Q: What surface does this minibinder cover? The target is an HK97 gp10 family phage protein from Streptomyces.

Target sequence: MTVIVTGAQESAAALLRALVQTERNTTTAVAVTAGKVKRGAAQRISGRPHLPAYPSSITYTVSRGAAGPEAEIGPDKGRAQGPLGNLIEYGSIHNAPLPHLGPALDEHADDLVRGIEIAVAQAFR

Starting binder: DKEVKKLLKEFDSNLESITDAYNNGKLSFKEALEKIKKEIKEAVEKLDKLGKLKEENLMKIIKIIGKAMGKLPRIKLPPQ

Computed backbone of the complex, before any changes:
């Protein structure tokens, strides 16, 4: 479907309806991207003999608070090896860092923006 | 065409200011959305007054809206 060009009031109303629909779809887009980041982070830190349980501790949560739609991705401290997250990501004086959360987020940052851009364009069809 | 480019640049800049204000904690999510809605109405009215309310220009507005909406959701790592 193409954008229907009529009068200014009709065009503005169509754009505003699409914006409302995009707002509703934003939580889904955040959740999809968070899932990709979770899986990417787990893959980046997999295969390490001393960290057999850690990759599966990586989870995400999605919320819609006053700050708007957001997700937090990281190890669940209640799961096996989950409390090791900061030591693994950032290292210590005795251990080199093994970055996995940051790089996974960086890998998928543009996917969220593009997904929302596509969702907005599709809301006008 | 020069007037349409100026209008679209102003619209883009205005939406960027709104998303920056939201991301700096100066606006709530709801306040940012209401300001974006106002800017959309104004941009469409300006295109209409220029006689340029047509699909090509509306598609450019849609792209600018999508860019702004993409800056509102947040994905973050745990602190520390």
């Amino acid at each position: 479907m193409t954008v229907i060009v009529t009068g200014a009031q009709e065009s503005a109303a169509a754009l505003l309806r699409a914006l409302v629909q995009t707002e509703r779809n934003t939580t889904t887009a955040v959740a999809v991207t968070a899932g990709k980041v979770k899986r990417g982070a787990a893959q980046r830190i997999s295969g390490r003999p001393h960290l057999p349980a850690y990759p599966s501790s990586i989870t995400y949560t999605v919320s819609r608070g006053a700050a708007g739609p957001e997700a937090e991705i990281g190890p669940d401290k209640g799961r096996a090896q989950g409390p090791l997250g900061n030591l693994i990501e950032y290292g210590s004086i005795h251990n080199a860092p093994l970055p996995h959360l940051g790089p996974a987020l960086d890998e998928h940052a543009d996917d969220l923006v593009r997904g929302i851009e596509i969702a907005v364009a599709q809301a006008f069809r | 065409d020069k007037e349409v480019k100026k209008l679209l640049k102003e619209f883009d800049s205005n939406l960027e200011s709104i998303t920056d204000a939201y991301n700096n904690g100066k606006l709530s999510f709801k306040e940012a959305l209401e300001k974006i809605k106002k800017e959309i109405k104004e941009a469409v009215e300006k295109l209409d007054k220029l006689g340029k309310l047509k699909e090509e220009n509306l598609m450019k507005i849609i792209k600018i809206i999508g860019k702004a909406m993409g800056k509102l959701p947040r994905i973050k790592l745990p602190p520390q």

A: Two binder helices lie across a largely hydrophobic face of the target's helices, and a short binder strand pairs with a target strand. All structures and outcomes here are computed, with no experimental confirmation. Each step alters the template, meaning the best design so far.

Q: Step 1 is p.Ser28Asn, p.Phe29Pro and p.Arg74Val. What happens?

A: Binder Ser28 grazes target Ala66, Phe29 rests against target Glu23, Gly68 and Pro69, and Arg74 pairs with the target's backbone beside Glu70. The variant underperforms in silico. Its placement is uncertain, though proline may disturb the second helix while removing an aromatic contact.

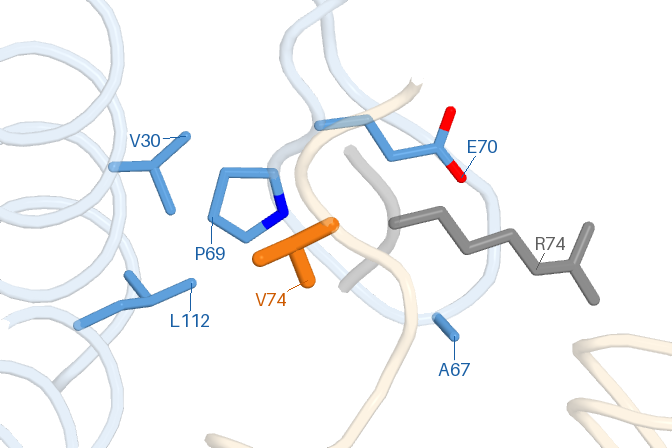
The p.Arg74Val site near target Pro69 and Glu70, with the old side chain gray, the new one orange and target residues blue. Each close-up shows one of several predicted models, with close polar atoms joined by dashes; the text follows the consensus of the predictions, so the two can differ.

Q: What about p.Ile40Tyr, p.Lys41Glu and p.Pro79Asn?

A: In the second helix, Ile40 meets target Leu15 and Leu16, and Lys41 meets the latter. Pro79, in the tail, skims target Glu72 and Asn86. This set is computed to be strongly unfavorable. No reliable arrangement emerges; tyrosine might crowd the leucines, but its effect is not isolated.

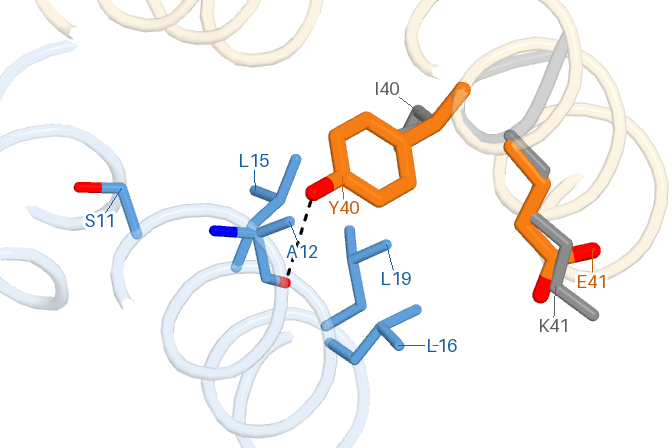
The p.Ile40Tyr and p.Lys41Glu sites beside target Leu15, Leu16 and Leu19.

Q: And p.Leu58Trp alone?

A: Leu58, in the third helix, touches target Val3, Val5 and Ser11. Tryptophan underperforms in silico. It lies against target Ser11 and Leu15, while binder Ile62 loses that leucine, suggesting that the large ring displaces neighboring packing.

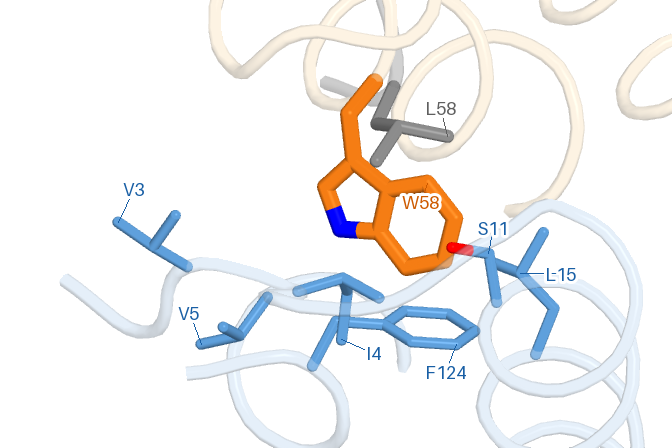
The p.Leu58Trp site among target Val3, Val5, Ser11 and Leu15.

Q: How does step 4, p.Phe29Tyr, fare?

A: Phe29, early in the second helix, sits against target Glu23, Gly68 and Pro69. The variant outperforms the template in silico by a wide margin and replaces it. Tyr29 spreads along the target loop from Ala66 to Pro69, and binder Ile40 and Pro73 gain target Leu19 and Pro69, respectively. A ring with a polar tip plausibly suits this loop's exposed backbone.

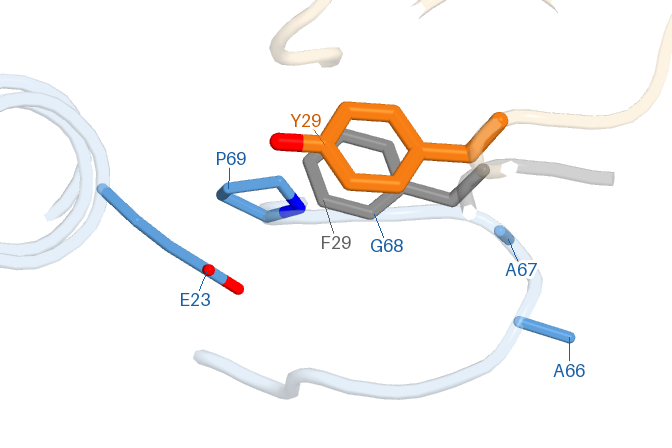
The p.Phe29Tyr site with target Glu23 and Ala66 through Pro69.

Q: What comes of p.Lys41Val, p.Lys76Arg and p.Pro78Lys?

A: Lys41 touches target Leu16. Lys76, in the strand, forms a salt bridge with target Glu70, and Pro78 meets target Ile73 and Gly74. The trio is computed to be favorable and is carried forward. Arg76 bridges both target Glu70 and Glu72, Lys78 hydrogen-bonds to target Thr59 and the Ile73 backbone, and Val41 makes little contact. Arginine's broad charged group may suit the paired glutamates, though the credit cannot be divided.

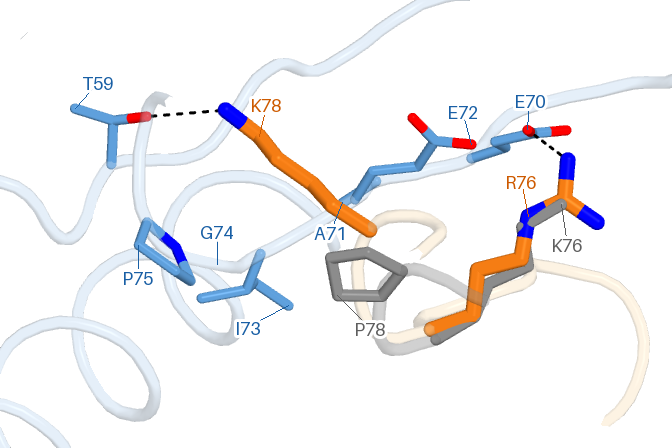
The p.Pro78Lys and p.Lys76Arg sites facing target Thr59, Glu70 and Glu72.

Q: Step 6 combines p.Gly70Leu, p.Arg74Ile and p.Ile75Tyr. What follows?

A: Gly70 hardly reaches the target helix around Ile116. Arg74 makes backbone hydrogen bonds with target Pro69 and Ala71, and Ile75 nestles among target Thr33, Leu105 and Leu112. The combination underperforms badly in silico. Leu70 gains packing, but the binder shifts, position 74 loses its backbone pairing, and Tyr75 moves to target Val30, Leu112 and Ile116. Tyrosine may be too large for the isoleucine's pocket.

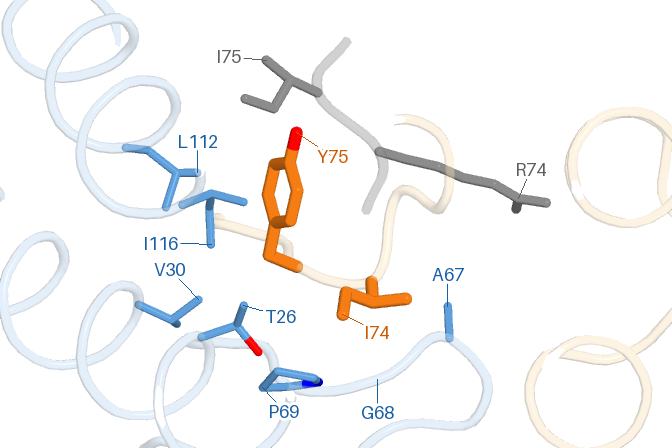
The p.Ile75Tyr and p.Arg74Ile sites near target Thr26, Val30 and Leu112, with the old binder laid onto the new pose.

Q: And p.Leu33Phe, p.Gly70Lys and p.Lys78Pro?

A: Leu33 touches target Glu23, Gly70 offers almost no contact, and Lys78 bonds to target Thr59 and Ile73. This variant outperforms in silico and becomes the template. Phe33 covers target Leu19, Val20 and Glu23, Lys70 lies along target Ile116, Glu117 and Val120, and the restored Pro78 meets target Ile73, Gly74 and Leu101. Added helix packing may outweigh the lost hydrogen bonds.

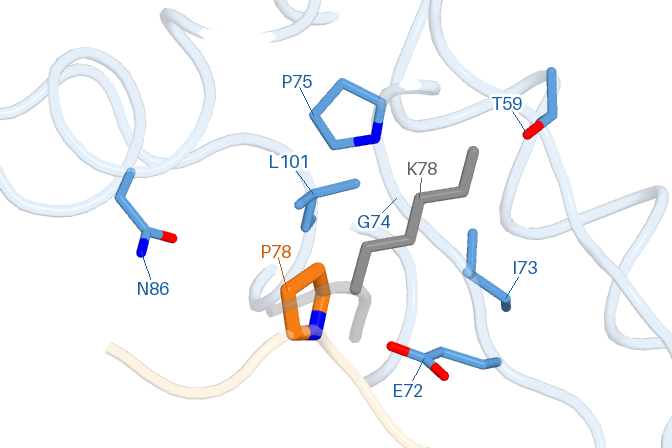
The p.Lys78Pro site beside target Thr59, Ile73, Gly74 and Leu101.

Q: What do p.Gly66Ala, p.Met69Lys and p.Arg76Ala do?

A: In the third helix, Gly66 brushes target Val120 and Met69 rests on target Leu19 and Thr22. Arg76 holds the two target glutamates. The result is computed to be highly unfavorable. Ala76 keeps the backbone pairing but loses both salt bridges, Ala66 touches target Val120, and Lys69 brings a charge beside target Leu19. New salt bridges from Lys69 and Lys70 to target Glu23 and Glu117 apparently fail to compensate.

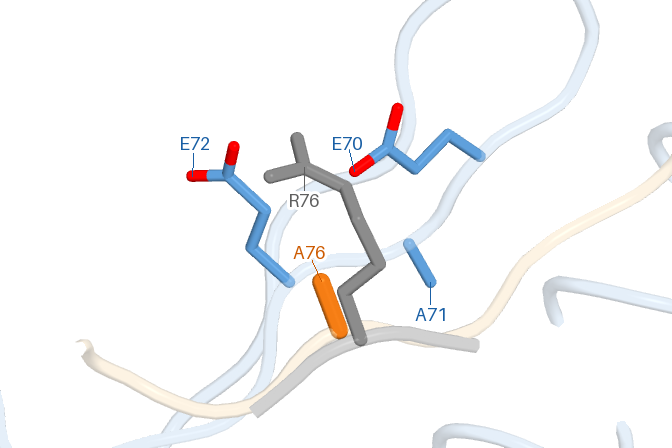
The p.Arg76Ala site opposite target Glu70, Ala71 and Glu72.

Q: Step 9 is p.Ile40Val. How does it compare?

A: Ile40 contacts target Leu15, Leu16 and Leu19. The substitution is computed to be about neutral, so the template stays. Valine keeps the first two leucines and binder Ile65 picks up the third, which may explain the tolerance.

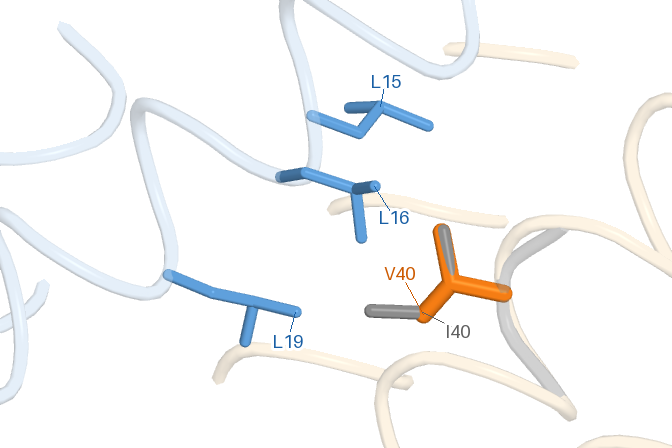
The p.Ile40Val site against target Leu15, Leu16 and Leu19.

Q: What about p.Leu53Lys, p.Gly66Ser and p.Pro73Asn?

A: Leu53, in a loop, covers target Gly7 and Ala8, and Gly66 lies near target Val120. Pro73, just before the strand, meets target Thr26, Pro69 and Ile116. The variant underperforms severely in silico. It has no dependable docked position, so the cost of making two nonpolar contacts polar is only a possible explanation.

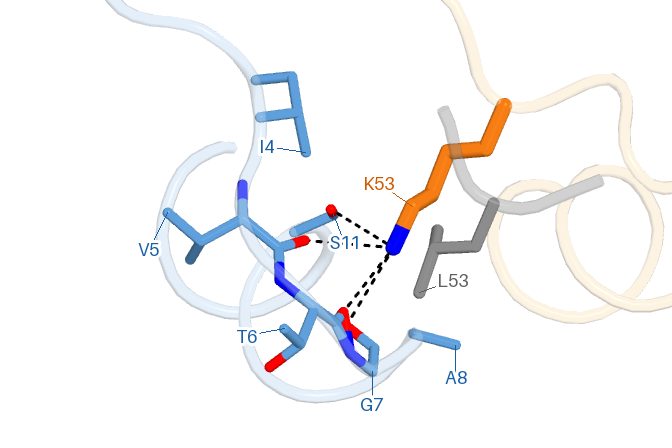
The p.Leu53Lys site near target Gly7 and Ala8.

Q: And p.Tyr29Thr, p.Lys37Met and p.Leu53Thr?

A: In this template Tyr29 lines the target loop and hydrogen-bonds to target Glu23. Lys37 lies across target Leu16 and Leu19, and Leu53 covers target Gly7 and Ala8. These substitutions are computed to be very unfavorable. The new contacts cannot be trusted, but threonine seems too short to do the tyrosine's work.

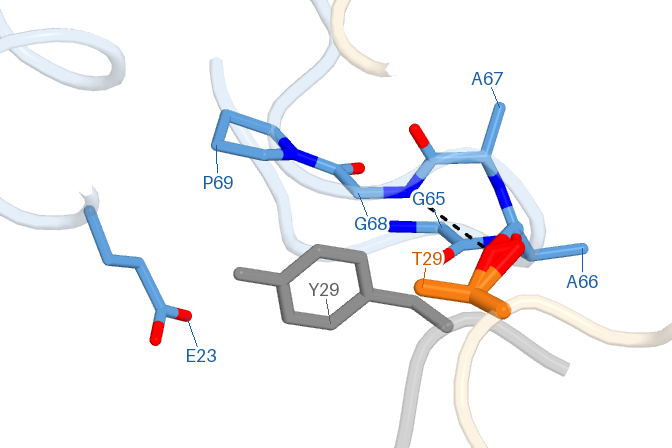
The p.Tyr29Thr site with target Glu23 and Gly65 through Pro69.

Q: Step 12 brings p.Phe33Ile, p.Pro73Asp and p.Ile75Leu. What is the result?

A: Phe33 covers target Leu19, Val20 and Glu23, Pro73 sits by target Thr26 and Ile116, and Ile75 fills the space among target Thr33, Ile73, Leu105 and Leu112. In silico, the set underperforms by a large margin. No clear binding mode is predicted. Aspartate in nonpolar surroundings is one suspect, and the altered shapes at the other two sites may also matter.

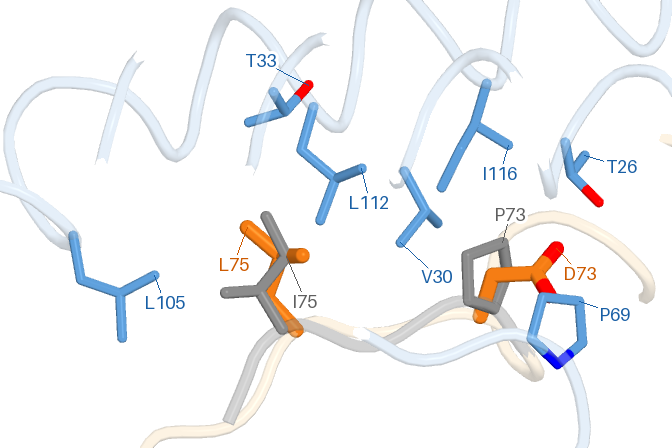
The p.Ile75Leu and p.Pro73Asp sites among target Thr26, Thr33, Leu112 and Ile116.

Q: What does p.Leu77Val do?

A: Leu77, just past the strand, touches target Leu101 and Leu105. The variant performs on a par with the template in silico and is not adopted. Valine reaches both leucines, so a smaller hydrophobic group appears sufficient.

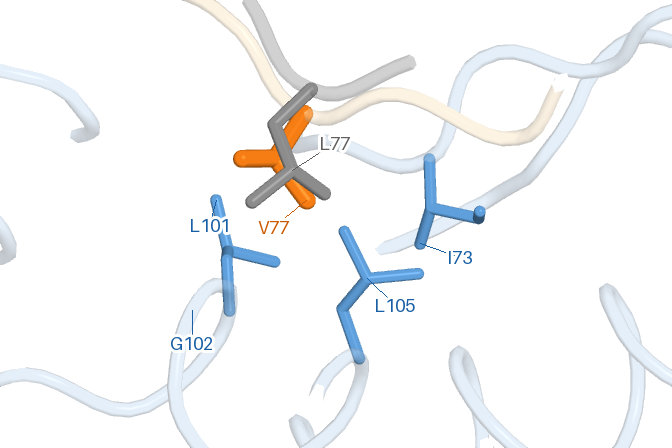
The p.Leu77Val site beside target Leu101 and Leu105.

Q: How about p.Ile40Val with p.Lys70Tyr and p.Gln80Asn?

A: Ile40 sits on the target's leucine patch, Lys70 along target Ile116, Glu117 and Val120, and Gln80 against target Tyr90. Together they give way to a variant computed to be strongly unfavorable. Tyr70 and Asn80 keep the same partners, so the contacts do not explain the drop. Since valine alone is neutral, suspicion falls on the other two substitutions or the combination.

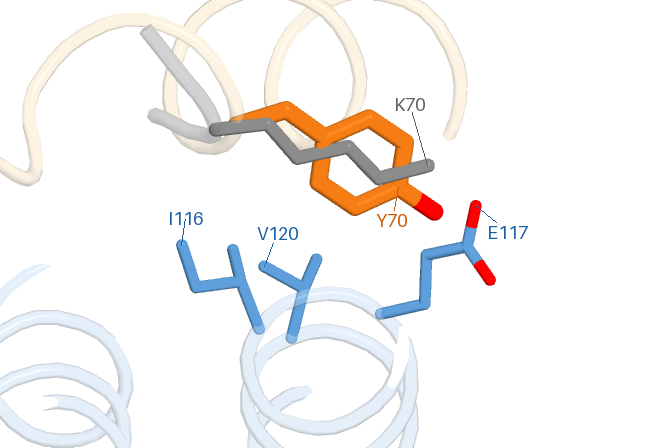
The p.Lys70Tyr site along target Ile116, Glu117 and Val120.

Q: Step 15 is p.Leu58Pro. What happens there?

A: Leu58 touches target Val3, Val5 and Ser11. The computed outcome is essentially unchanged, and leucine stays. Proline makes no consistent contact, which suggests that these interactions are dispensable and that tryptophan's problem is bulk.

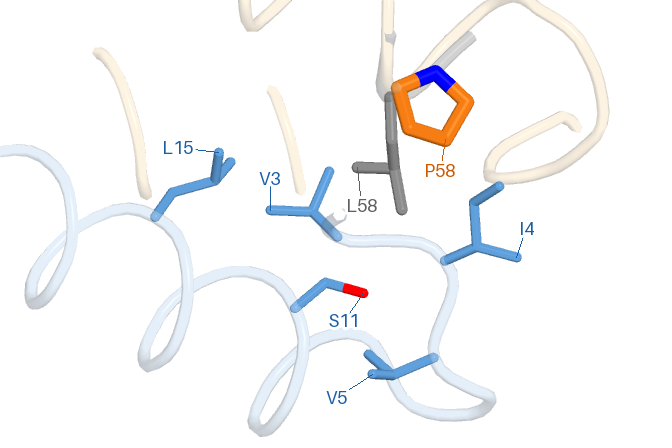
The p.Leu58Pro site near target Val3, Val5 and Ser11.

Q: And p.Ile61His?

A: Ile61, in the third helix, only grazes target Leu15. Histidine roughly matches the template in silico and is not kept. It has no stable target contact, consistent with a peripheral position.

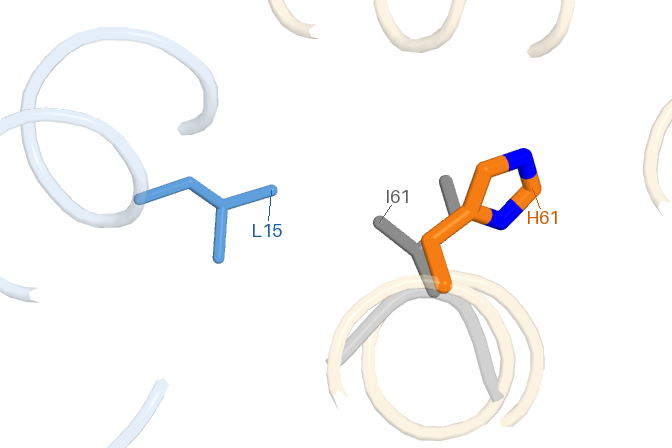
The p.Ile61His site near target Leu15.

Q: What about p.Pro78Ile?

A: Pro78 meets target Ile73, Gly74 and Leu101. This is computed to be about neutral, leaving the template in place. Ile78 touches target Glu72 and gains a backbone hydrogen bond to target Ile73, while the binder's tail loses its bond to target Asn86 and its contact with Tyr90. The changes may cancel.

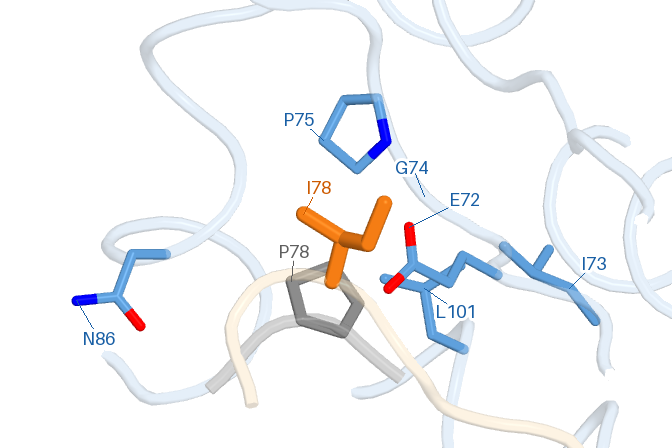
The p.Pro78Ile site with target Glu72, Ile73 and Asn86.

Q: Which design is best overall?

A: The template from step 7, which far outperforms the start in silico and has a confidently predicted interface. It carries p.Phe29Tyr, p.Leu33Phe, p.Lys41Val, p.Gly70Lys and p.Lys76Arg.

Its sequence: DKEVKKLLKEFDSNLESITDAYNNGKLSYKEAFEKIKKEIVEAVEKLDKLGKLKEENLMKIIKIIGKAMKKLPRIRLPPQ

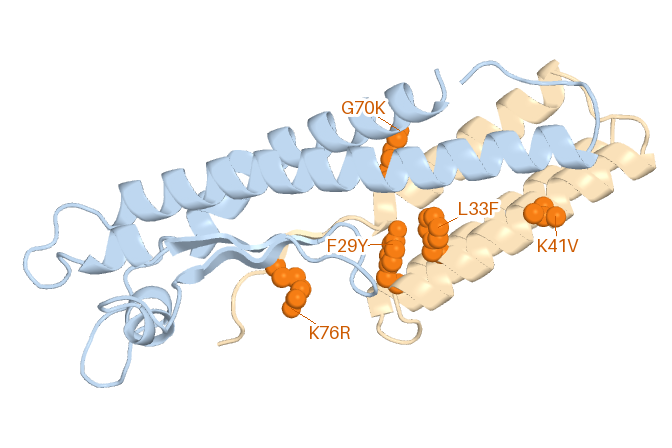
The final complex, with the target pale blue, the binder pale orange and side chains that differ from the start as orange spheres.

Q: What does this target want from a binder?

A: The predictions most clearly favor tyrosine at binder position 29, against the target's Ala66 to Pro69 loop. They also favor hydrophobic cover for target Leu15, Leu16 and Leu19, from binder Phe33, Met69 and isoleucine or valine at 40. Around the paired strand, they favor binder Pro73 and Ile75 for nonpolar packing and Arg76 opposite the target's glutamates, with Lys70 along the nearby target helix. Most of these preferences come from grouped substitutions and are less certain than Tyr29.

Binder positions 58, 61, 77 and 78 tolerate some change. The predictions argue against tryptophan at 58 and, more tentatively, against tyrosine at 40, 70 or 75, polar replacements at 53, 69 or 73, and losing the positive charge at 76.